Editing an antibody Fv against an XRE-family HTH transcriptional regulator

The target is a Desulfobacterales transcriptional regulator with an XRE-family HTH domain, possibly just one domain of it: MAVFADELKRLRQAKQVSTAEAARAVGIPQSRYSELERGVRVAGEGQIERLEKYYEVDAGTLAALMQKQWDELMQAVAA

Starting Fv, with heavy (HC) and light (LC) chains each numbered sequentially: VH: EVQLVESGGGLVQPGGSLRLSCAASEITISKSRMRWVRQAPGKGLEWVSDIDIDGNIRYADSVKGRFSISRDNSKNTMYLQMSDLRAEDTAVYYCARDGYDGFPPPEVWGQGTTVTVSS VL: DIQMTQSPASLSASVGDRVTISCQASQDIYEYLNWYQHKPGRAPKLLIFDATQLQTGVPSRFSGSGSGTHFTLTISSLQPEDIATYYCLQEYSDVYTFGGGTKVEIK

Predicted complex (target, then binder):
């Protein structure tokens, strides 16, 4: 259900790094990184760009997932 | 509306102890970072401590070893246990809920509780 | 700890003036800089988070800019209700630190 958060966690686990290590590498405070993976925080444009570079995914890939996650949340609230 | 209400402030002698409470309504405190910030008379704001959604705790160097933050999810209440109090701990203590990224709701602060450490 | 240096410490301006407050960090904090408004006897109020993001319910005359080590808060047209002390806060490191504050008064 949290498509951005779930993919972010999958990418980190595939890289076999801790949240602390990933957070440091991309310039995101560790507590915020944890919140991103739990789906309770929205990632900013700069954070998404750094994440896409770090995880070596195409530009816009994680941005699209963030938008999809937001759209799904708004659908659930509207129901 | 989301509200945070601090309590437990008062007058205490140097070396004494006090426990502050921050009771939350309309929100679940375990789903956001919660923090304590203080302001001494005539001074600026100073971050004191926080507890994040994973339960990780951080302290300012000025209070480390003397203050202990905790939360009781069943009572939806955060605490600050203060020990070995000193004159420089005299301040208004605010609790705050992190939430400035849209959903969940915006950041919320309490109105503060005053701690006075005096002989 | 990351030291945050605010300038000026105080300023006076007329209603309608453009006001700019600066905050300098002792090391790279990326975008993790917030601006708070604090009026005596009231709780602090978040204005800007992550350097540039306007908090819900904050008037659009407030804006933030900067990244890395140098940040500014701008009030495009100062209003009487903007009399307050303004603080920057870095939230990048494990120990959060406020700037010393900037007191804004009306001439």
């Amino acid at each position: 259900m949290a498509v951005f958060a779930d993919e972010l966690k999958r990418l980190r686990q595939a890289k076999q790094v801790s949240t602390a290590e990933a957070a440091r590498a991309v310039g995101i405070p560790q507590s915020r990184y944890s919140e991103l993976e739990r789906g309770v925080r929205v990632a900013g444009e700069g954070q998404i760009e750094r994440l896409e570079k770090y995880y070596e995914v195409d530009a816009g890939t994680l941005a699209a997932l963030m938008q999809k996650q937001w759209d799904e949340l708004m659908q659930a609230v509207a129901a | 509306e989301v509200q945070l209400v601090e309590s437990g402030g008062g007058l205490v002698q140097p070396g004494g102890s006090l426990r502050l409470s921050c009771a939350a309504s309309e929100i679940t405190i375990s789903k956001s970072r919660m923090r304590w910030v203080r302001q001494a008379p005539g001074k600026g704001l100073e971050w004191v401590s926080d507890i994040d959604i994973d339960g990780n705790i951080r302290y300012a160097d000025s209070v480390k070893g003397r203050f202990s933050i905790s939360r009781d999810n069943s009572k939806n209440t955060m605490y600050l246990q203060m020990s070995d109090l000193r004159a420089e701990d005299t301040a208004v203590y605010y609790c705050a809920r992190d939430g400035y990224d849209g959903f969940p709701p915006p950041e919320v602060w309490g109105q503060g509780t005053t701690v006075t450490v005096s002989s | 700890d990351i030291q945050m240096t605010q300038s000026p410490a105080s300023l006076s301006a007329s209603v309608g003036d453009r006001v700019t407050i600066s905050c300098q960090a002792s090391q790279d904090i990326y975008e993790y800089l917030n601006w708070y408004q604090h009026k005596p006897g009231r709780a602090p109020k978040l204005l800007i988070f992550d350097a540039t993001q306007l908090q819900t319910g904050v008037p659009s005359r407030f804006s933030g800019s900067g990244s890395g080590t140098h940040f500014t808060l701008t009030i495009s047209s100062l209003q009487p209700e903007d009399i307050a002390t303004y603080y920057c806060l870095q939230e990048y490191s494990d120990v959060y630190t406020f700037g010393g504050g900037t007191k804004v008064e009306i001439k």

Every structure here, and every gain, loss or tie in binding, was computed rather than measured.

The first mutant combined HC Arg33→His (CDR-H1) and HC Arg58→Tyr (CDR-H2). HC Arg33 had hydrogen-bonded to target Ser31 while sitting near target Arg32 and Arg41, and HC Arg58 had grazed Ser31. This variant was predicted to engage the target more strongly than the starting design, and it became the template. HC His33 hydrogen-bonded to target Glu35, while HC Tyr58 made no lasting contact. Removing positive charge near the target's arginines plausibly helped, though neither edit was tested alone.

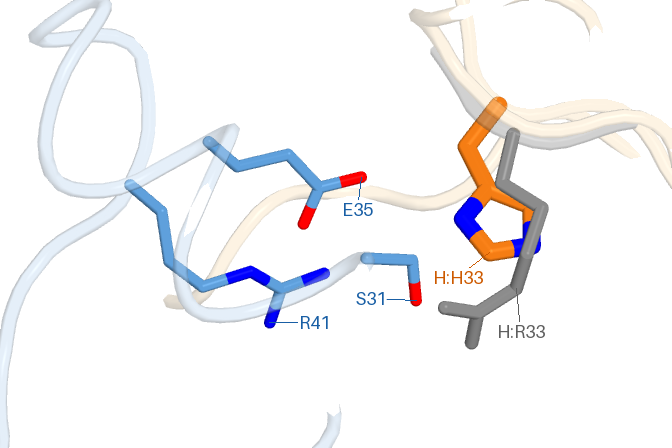
HC Arg33→His near target Ser31, Glu35 and Arg41, with the old side chain gray, the new one orange and target residues blue. The close-ups each come from a single predicted structure, whose polar contacts are dashed; the text goes by what most predictions agree on, which may be fewer bonds.

Next came HC Tyr100→Phe, Gly102→Glu, Phe103→Asn and Pro104→Thr, all in CDR-H3. In order, the old residues had touched target Glu35, Val40 and Arg41; Trp70, faintly; Val40 and Leu73; and Met74. What this set did, basically, was reduce predicted binding. HC Phe100 kept only Arg41, HC Glu102 brushed Val40, and the other two lost contact. HC Asp101 also lost its salt bridges to target Arg32 and Arg41. Polar replacements probably suited this largely hydrophobic patch poorly.

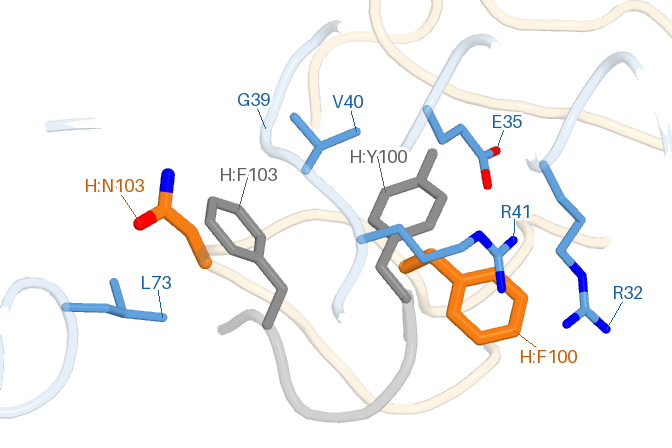
HC Tyr100→Phe and Phe103→Asn with target Glu35, Val40, Arg41 and Leu73.

LC Tyr32→Phe removed a hydroxyl in CDR-L1. The tyrosine had lain against target Gly27, Ile28, Pro29 and Arg32, hydrogen-bonding to the Gly27 backbone and Arg50. Under this edit, the interface was expected to become stronger, so it joined the template. LC Phe32 gave up those bonds but sat against target Ile28, Pro29, Arg32 and Gln47, while LC Tyr30 and Glu31 gained packing with target Arg50 and Gln47, respectively. The ring apparently mattered more than the hydroxyl, whose removal may have let the loop settle better.

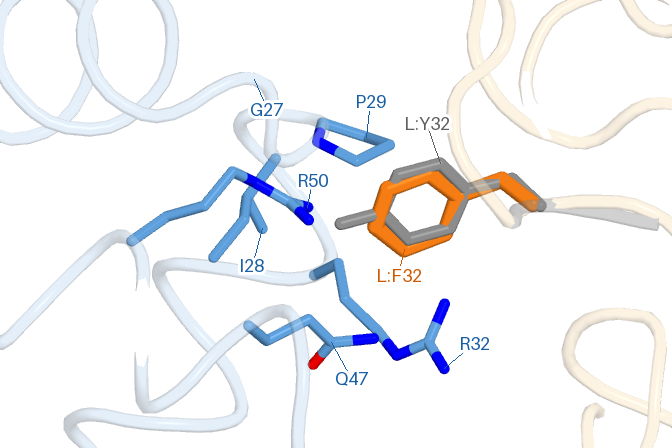
LC Tyr32→Phe among target Gly27, Ile28, Pro29, Arg32, Gln47 and Arg50.

Another mutant joined HC Gly99→Glu, Asp101→Pro and Pro104→Gly with LC Phe32→Tyr. The HC Gly99 backbone had bonded to target Arg41, HC Asp101 had rested on Val42, HC Pro104 had skimmed Met74, and LC Phe32 had occupied the site just described. As for predicted binding, this one held the target far more loosely. LC Tyr32 regained its hydrogen bonds, but the edited HC residues made marginal contact at best. The reversion probably cost something, and moving glycine and proline around may have distorted CDR-H3.

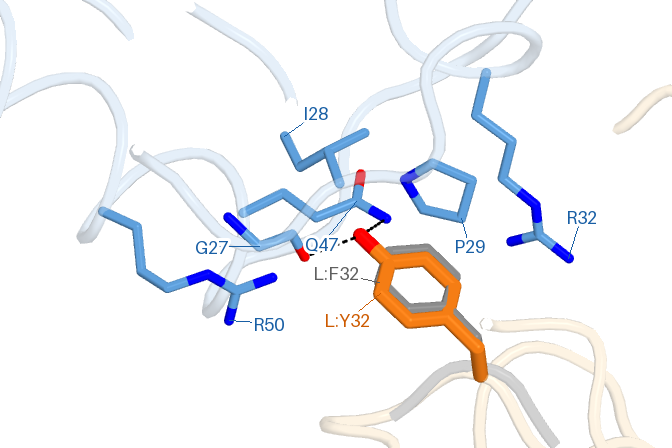
LC Phe32→Tyr beside target Gly27, Pro29, Gln47 and Arg50.

LC Tyr92→Thr replaced a CDR-L3 ring that had covered target Gly27 and Pro29. In the model, this variant engaged the target less strongly than the template did. The threonine only grazed target Ile28 and Pro29, and new hydrogen bonds from LC Asp94 to target Gln30 and Ser31 did not compensate. A short side chain likely could not cover this loop.

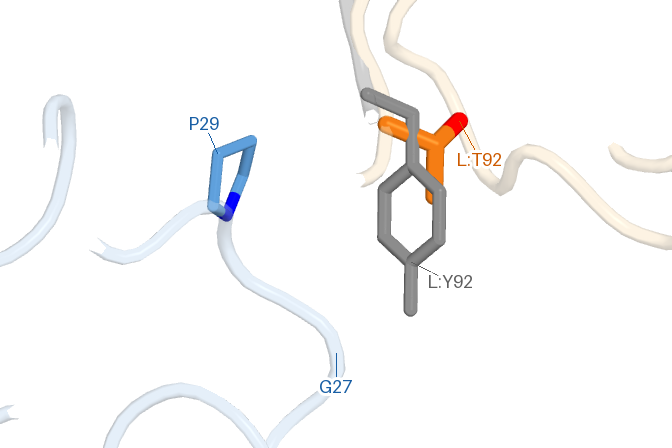
LC Tyr92→Thr next to target Gly27 and Pro29.

Then came HC Ile53→Arg and Gly99→Asp with LC Tyr30→Gln and Tyr96→His. HC Ile53 had leaned on target Glu35 and Arg38, HC Gly99 had bonded to Arg41, LC Tyr30 had met Gly27 and Arg50, and LC Tyr96 had brushed Ser31. The computed effect was a large drop in binding. HC Arg53 formed a salt bridge with Glu35 but came close to Arg41, which lost its bonds to HC Asp98 and Gly99. LC Gln30 hydrogen-bonded to Arg50, and LC His96 had no stable contact. Added positive charge near Arg41 was one plausible culprit.

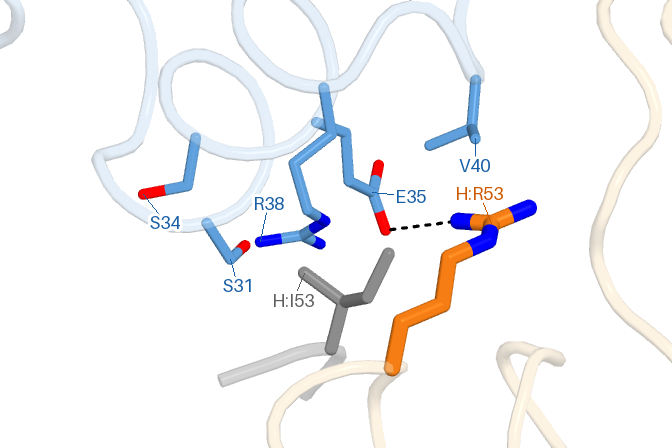
HC Ile53→Arg near target Glu35, Arg38 and Val40.

The following mutant carried HC Asp52→Asn, Ile53→Thr and Asp98→Tyr plus LC Glu31→His. HC Asp52 had touched target Ser31, and HC Ile53 had touched Glu35 and Arg38. HC Asp98 and LC Glu31 had formed salt bridges with target Arg41 and Arg50, respectively. With these edits, the modelled interface became much weaker. The pose shifted: HC Asn52 lost contact, HC Thr53 scarcely reached Arg38, HC Tyr98 hydrogen-bonded to Arg41, and LC His31 bonded to the target's Val42 backbone. Stripping acids from a binder facing so many arginines likely hurt, despite new salt bridges elsewhere.

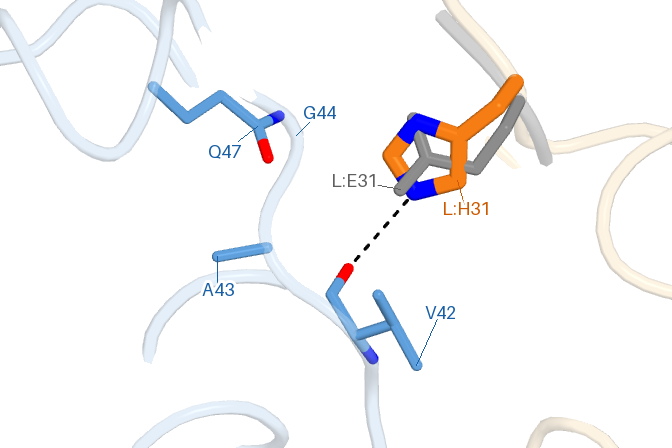
LC Glu31→His with target Val42 and Gln47, the old binder overlaid on the new pose.

LC Tyr92→Leu returned to the ring over target Gly27 and Pro29. Here the prediction was looser binding. Leucine kept Pro29 but not Gly27. Taken with the threonine result, this suggested that the loop needed a broad, flat side chain, and that hydrophobicity alone was not enough.

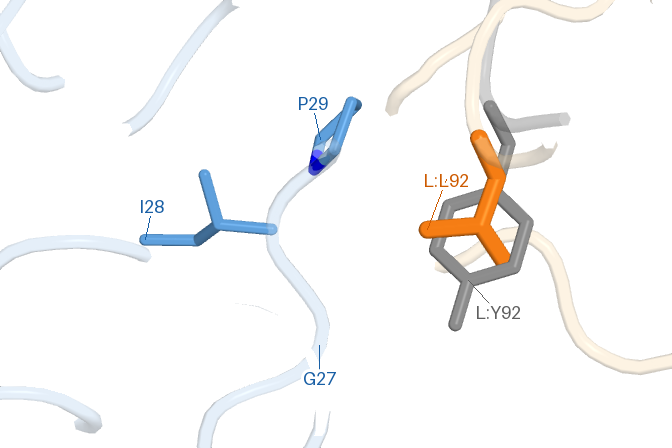
LC Tyr92→Leu beside target Gly27, Ile28 and Pro29.

HC Phe103→Ile changed a residue that now rested against target Trp70 and Leu73. This variant was computed to engage the target about as strongly as the template, which stayed unchanged. The isoleucine kept both contacts and added target Val40, Arg41 and Val42, but the HC Gly99 bond to Arg41 disappeared. This patch seemed not to require an aromatic ring.

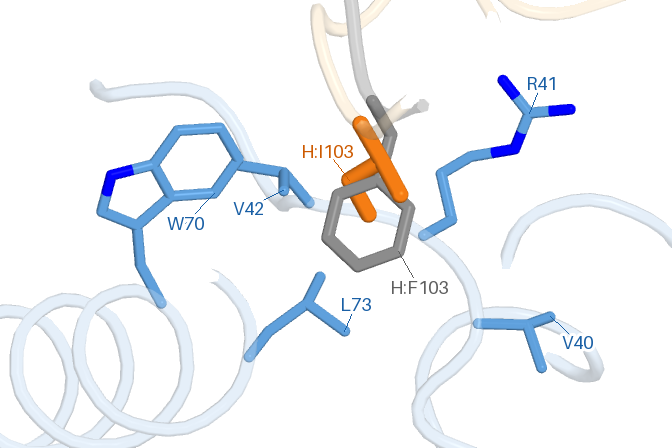
HC Phe103→Ile among target Val40, Arg41, Val42, Trp70 and Leu73.

HC Phe103→Ile was then combined with HC Pro106→Arg (CDR-H3) and LC Val95→Thr and Tyr96→Lys (CDR-L3). Besides the phenylalanine's hold on target Trp70 and Leu73, the only contact had been LC Tyr96 grazing Ser31. What the combination did was boost predicted binding, and all four edits entered the template. HC Ile103 touched Leu73, the other three had no persistent contact, and HC Asp52 and Tyr58 gained hydrogen bonds to Ser31. Since the isoleucine alone had been neutral, the others probably contributed indirectly, but their contacts did not explain how.

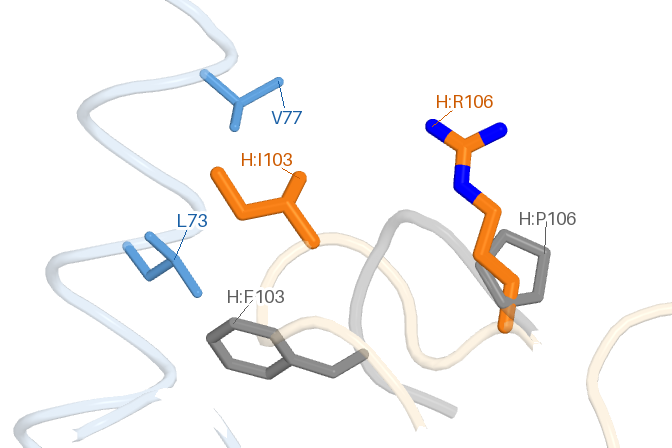
HC Phe103→Ile and Pro106→Arg with target Leu73 and Val77, the old binder overlaid on the new pose.

A light-chain mutant brought together LC Tyr30→Trp, Phe32→Tyr, Glu91→Pro and Tyr92→Asn. The three rings had lined the target's Gly27–Pro29 loop, and LC Glu91 had formed a salt bridge with target Arg32. Under these edits, the predicted interface became far weaker. The complex could not be modelled reliably, so there were no new contacts to read. Disturbing the rings and that charge pair together was probably too much.

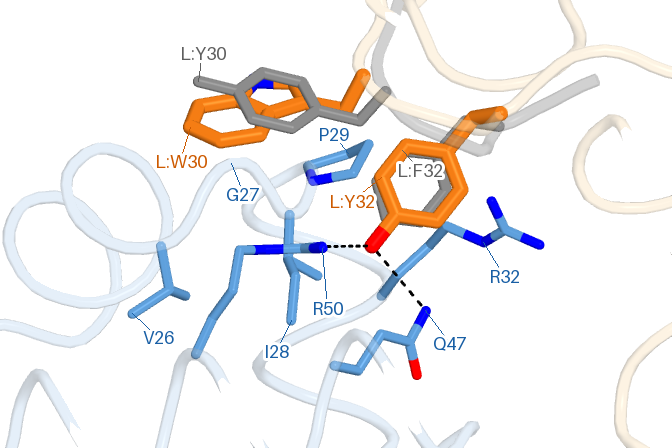
LC Phe32→Tyr and Tyr30→Trp around target Gly27, Pro29 and Arg50.

Next were HC Asn56→His and Pro105→Gln with LC Phe32→Leu and Tyr92→Leu. Neither HC residue had made regular contact, while both LC rings had flanked target Pro29. This mutant was expected to bind much more loosely. LC Leu32 retained only Pro29 and LC Leu92 only Gly27, the new HC residues made glancing contacts, and the hydrogen bonds to target Ser31 vanished. Lost aromatic surface was a likely cause, consistent with the earlier LC Tyr92→Leu result.

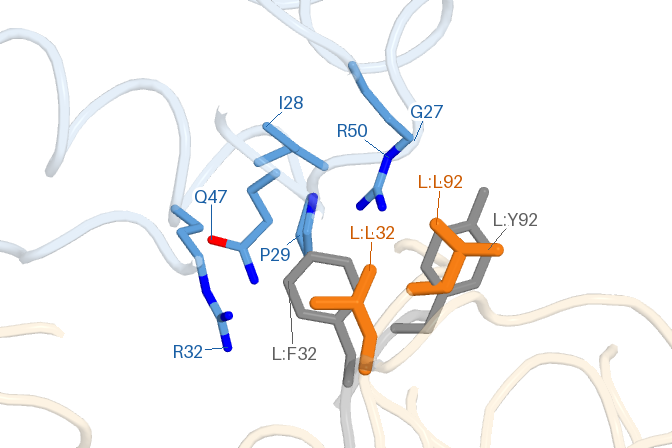
LC Phe32→Leu and Tyr92→Leu near target Gly27, Ile28, Pro29 and Arg32.

HC Ile103→Leu came with HC Pro105→Arg. The isoleucine had touched target Leu73, and the proline had no regular partner. The variant engaged the target about as strongly as the template in the prediction, and was not carried forward. HC Leu103 moved to target Val77, while HC Arg105 sat near target Arg41. The hydrophobic contact seemed adaptable, and this like-charge pairing was either mild or offset.

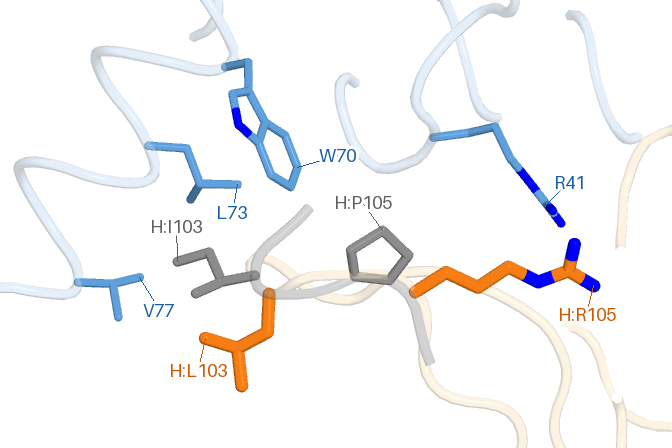
HC Ile103→Leu and Pro105→Arg with target Arg41, Leu73 and Val77.

HC His33→Val, Gly102→Glu and Ile103→Asn were tried with LC Phe32→Asp. HC His33 had by now only skimmed target Ser31 and Glu35, HC Gly102 had brushed Leu73, HC Ile103 had rested on it, and LC Phe32 had sat against Ile28, Pro29, Arg32 and Gln47. The net effect was to cut computed binding sharply. No trustworthy binding arrangement emerged, perhaps because hydrophobic contacts on both chains were given up at once.

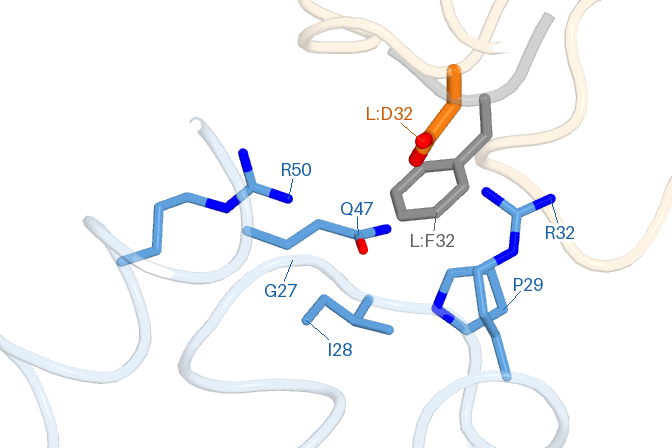
LC Phe32→Asp with target Ile28, Pro29, Arg32 and Gln47.

LC Phe32→Asp also appeared with HC His33→Met, Asp52→Thr and Asp98→Tyr. The LC ring had held its usual site, HC Asp52 had hydrogen-bonded to target Ser31, and HC His33 and Asp98 had lightly touched Ser31/Glu35 and Arg41, respectively. Under this set, the modelled interface became much weaker. The pose moved, with LC Asp32 forming a salt bridge to target Arg32 and HC Met33 meeting Arg41. HC Ile53 lost target Glu35 and Arg38, and HC Asp54 lost Ser34. The new charge pair apparently could not make up for the lost packing and hydrogen bonds.

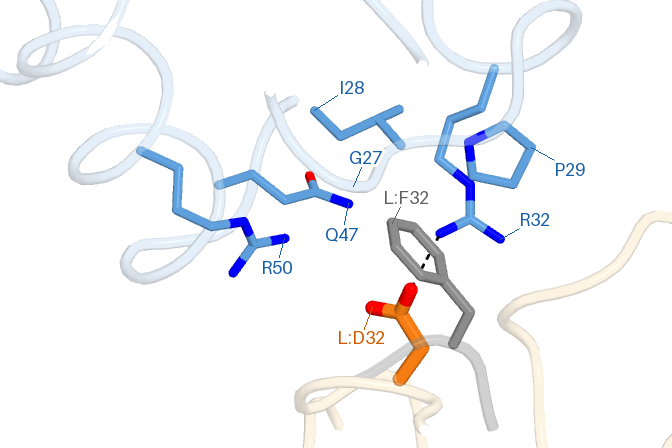
LC Phe32→Asp near target Pro29, Arg32 and Arg50.

The best design overall carried HC Arg33→His, Arg58→Tyr, Phe103→Ile and Pro106→Arg with LC Tyr32→Phe, Val95→Thr and Tyr96→Lys. It had a confidently modelled interface and was predicted to bind far better than the start: VH: EVQLVESGGGLVQPGGSLRLSCAASEITISKSHMRWVRQAPGKGLEWVSDIDIDGNIYYADSVKGRFSISRDNSKNTMYLQMSDLRAEDTAVYYCARDGYDGIPPREVWGQGTTVTVSS VL: DIQMTQSPASLSASVGDRVTISCQASQDIYEFLNWYQHKPGRAPKLLIFDATQLQTGVPSRFSGSGSGTHFTLTISSLQPEDIATYYCLQEYSDTKTFGGGTKVEIK

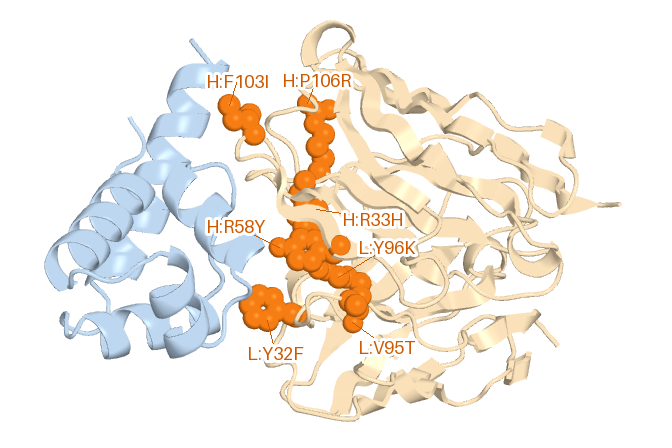
The final complex, with the target pale blue, the binder pale orange and side chains that differ from the start as orange spheres.

Overall, the predictions favored aromatic rings against the target's Gly27–Pro29 loop, supplied by LC Tyr30, Phe32 and Tyr92. Single edits gave the clearest evidence: phenylalanine beat tyrosine at LC 32, and tyrosine beat threonine and leucine at LC 92. The best model also met the target's arginines with acids, pairing LC Asp50 and Glu91 with Arg32, LC Glu31 with Arg50, and HC Asp54 with Arg38. HC Asp52 and Tyr58 hydrogen-bonded to target Ser31, HC Ile53 lay against Glu35 and Arg38, and HC Tyr100 against Arg41. Near target Leu73, HC 103 accepted phenylalanine, isoleucine or leucine.

The predictions argued against shrinking the LC rings. More tentatively, since these edits came in groups, they also disfavored removing the interface acids, placing arginine at HC 33 or 53, replacing HC Gly99, and making HC 103 polar.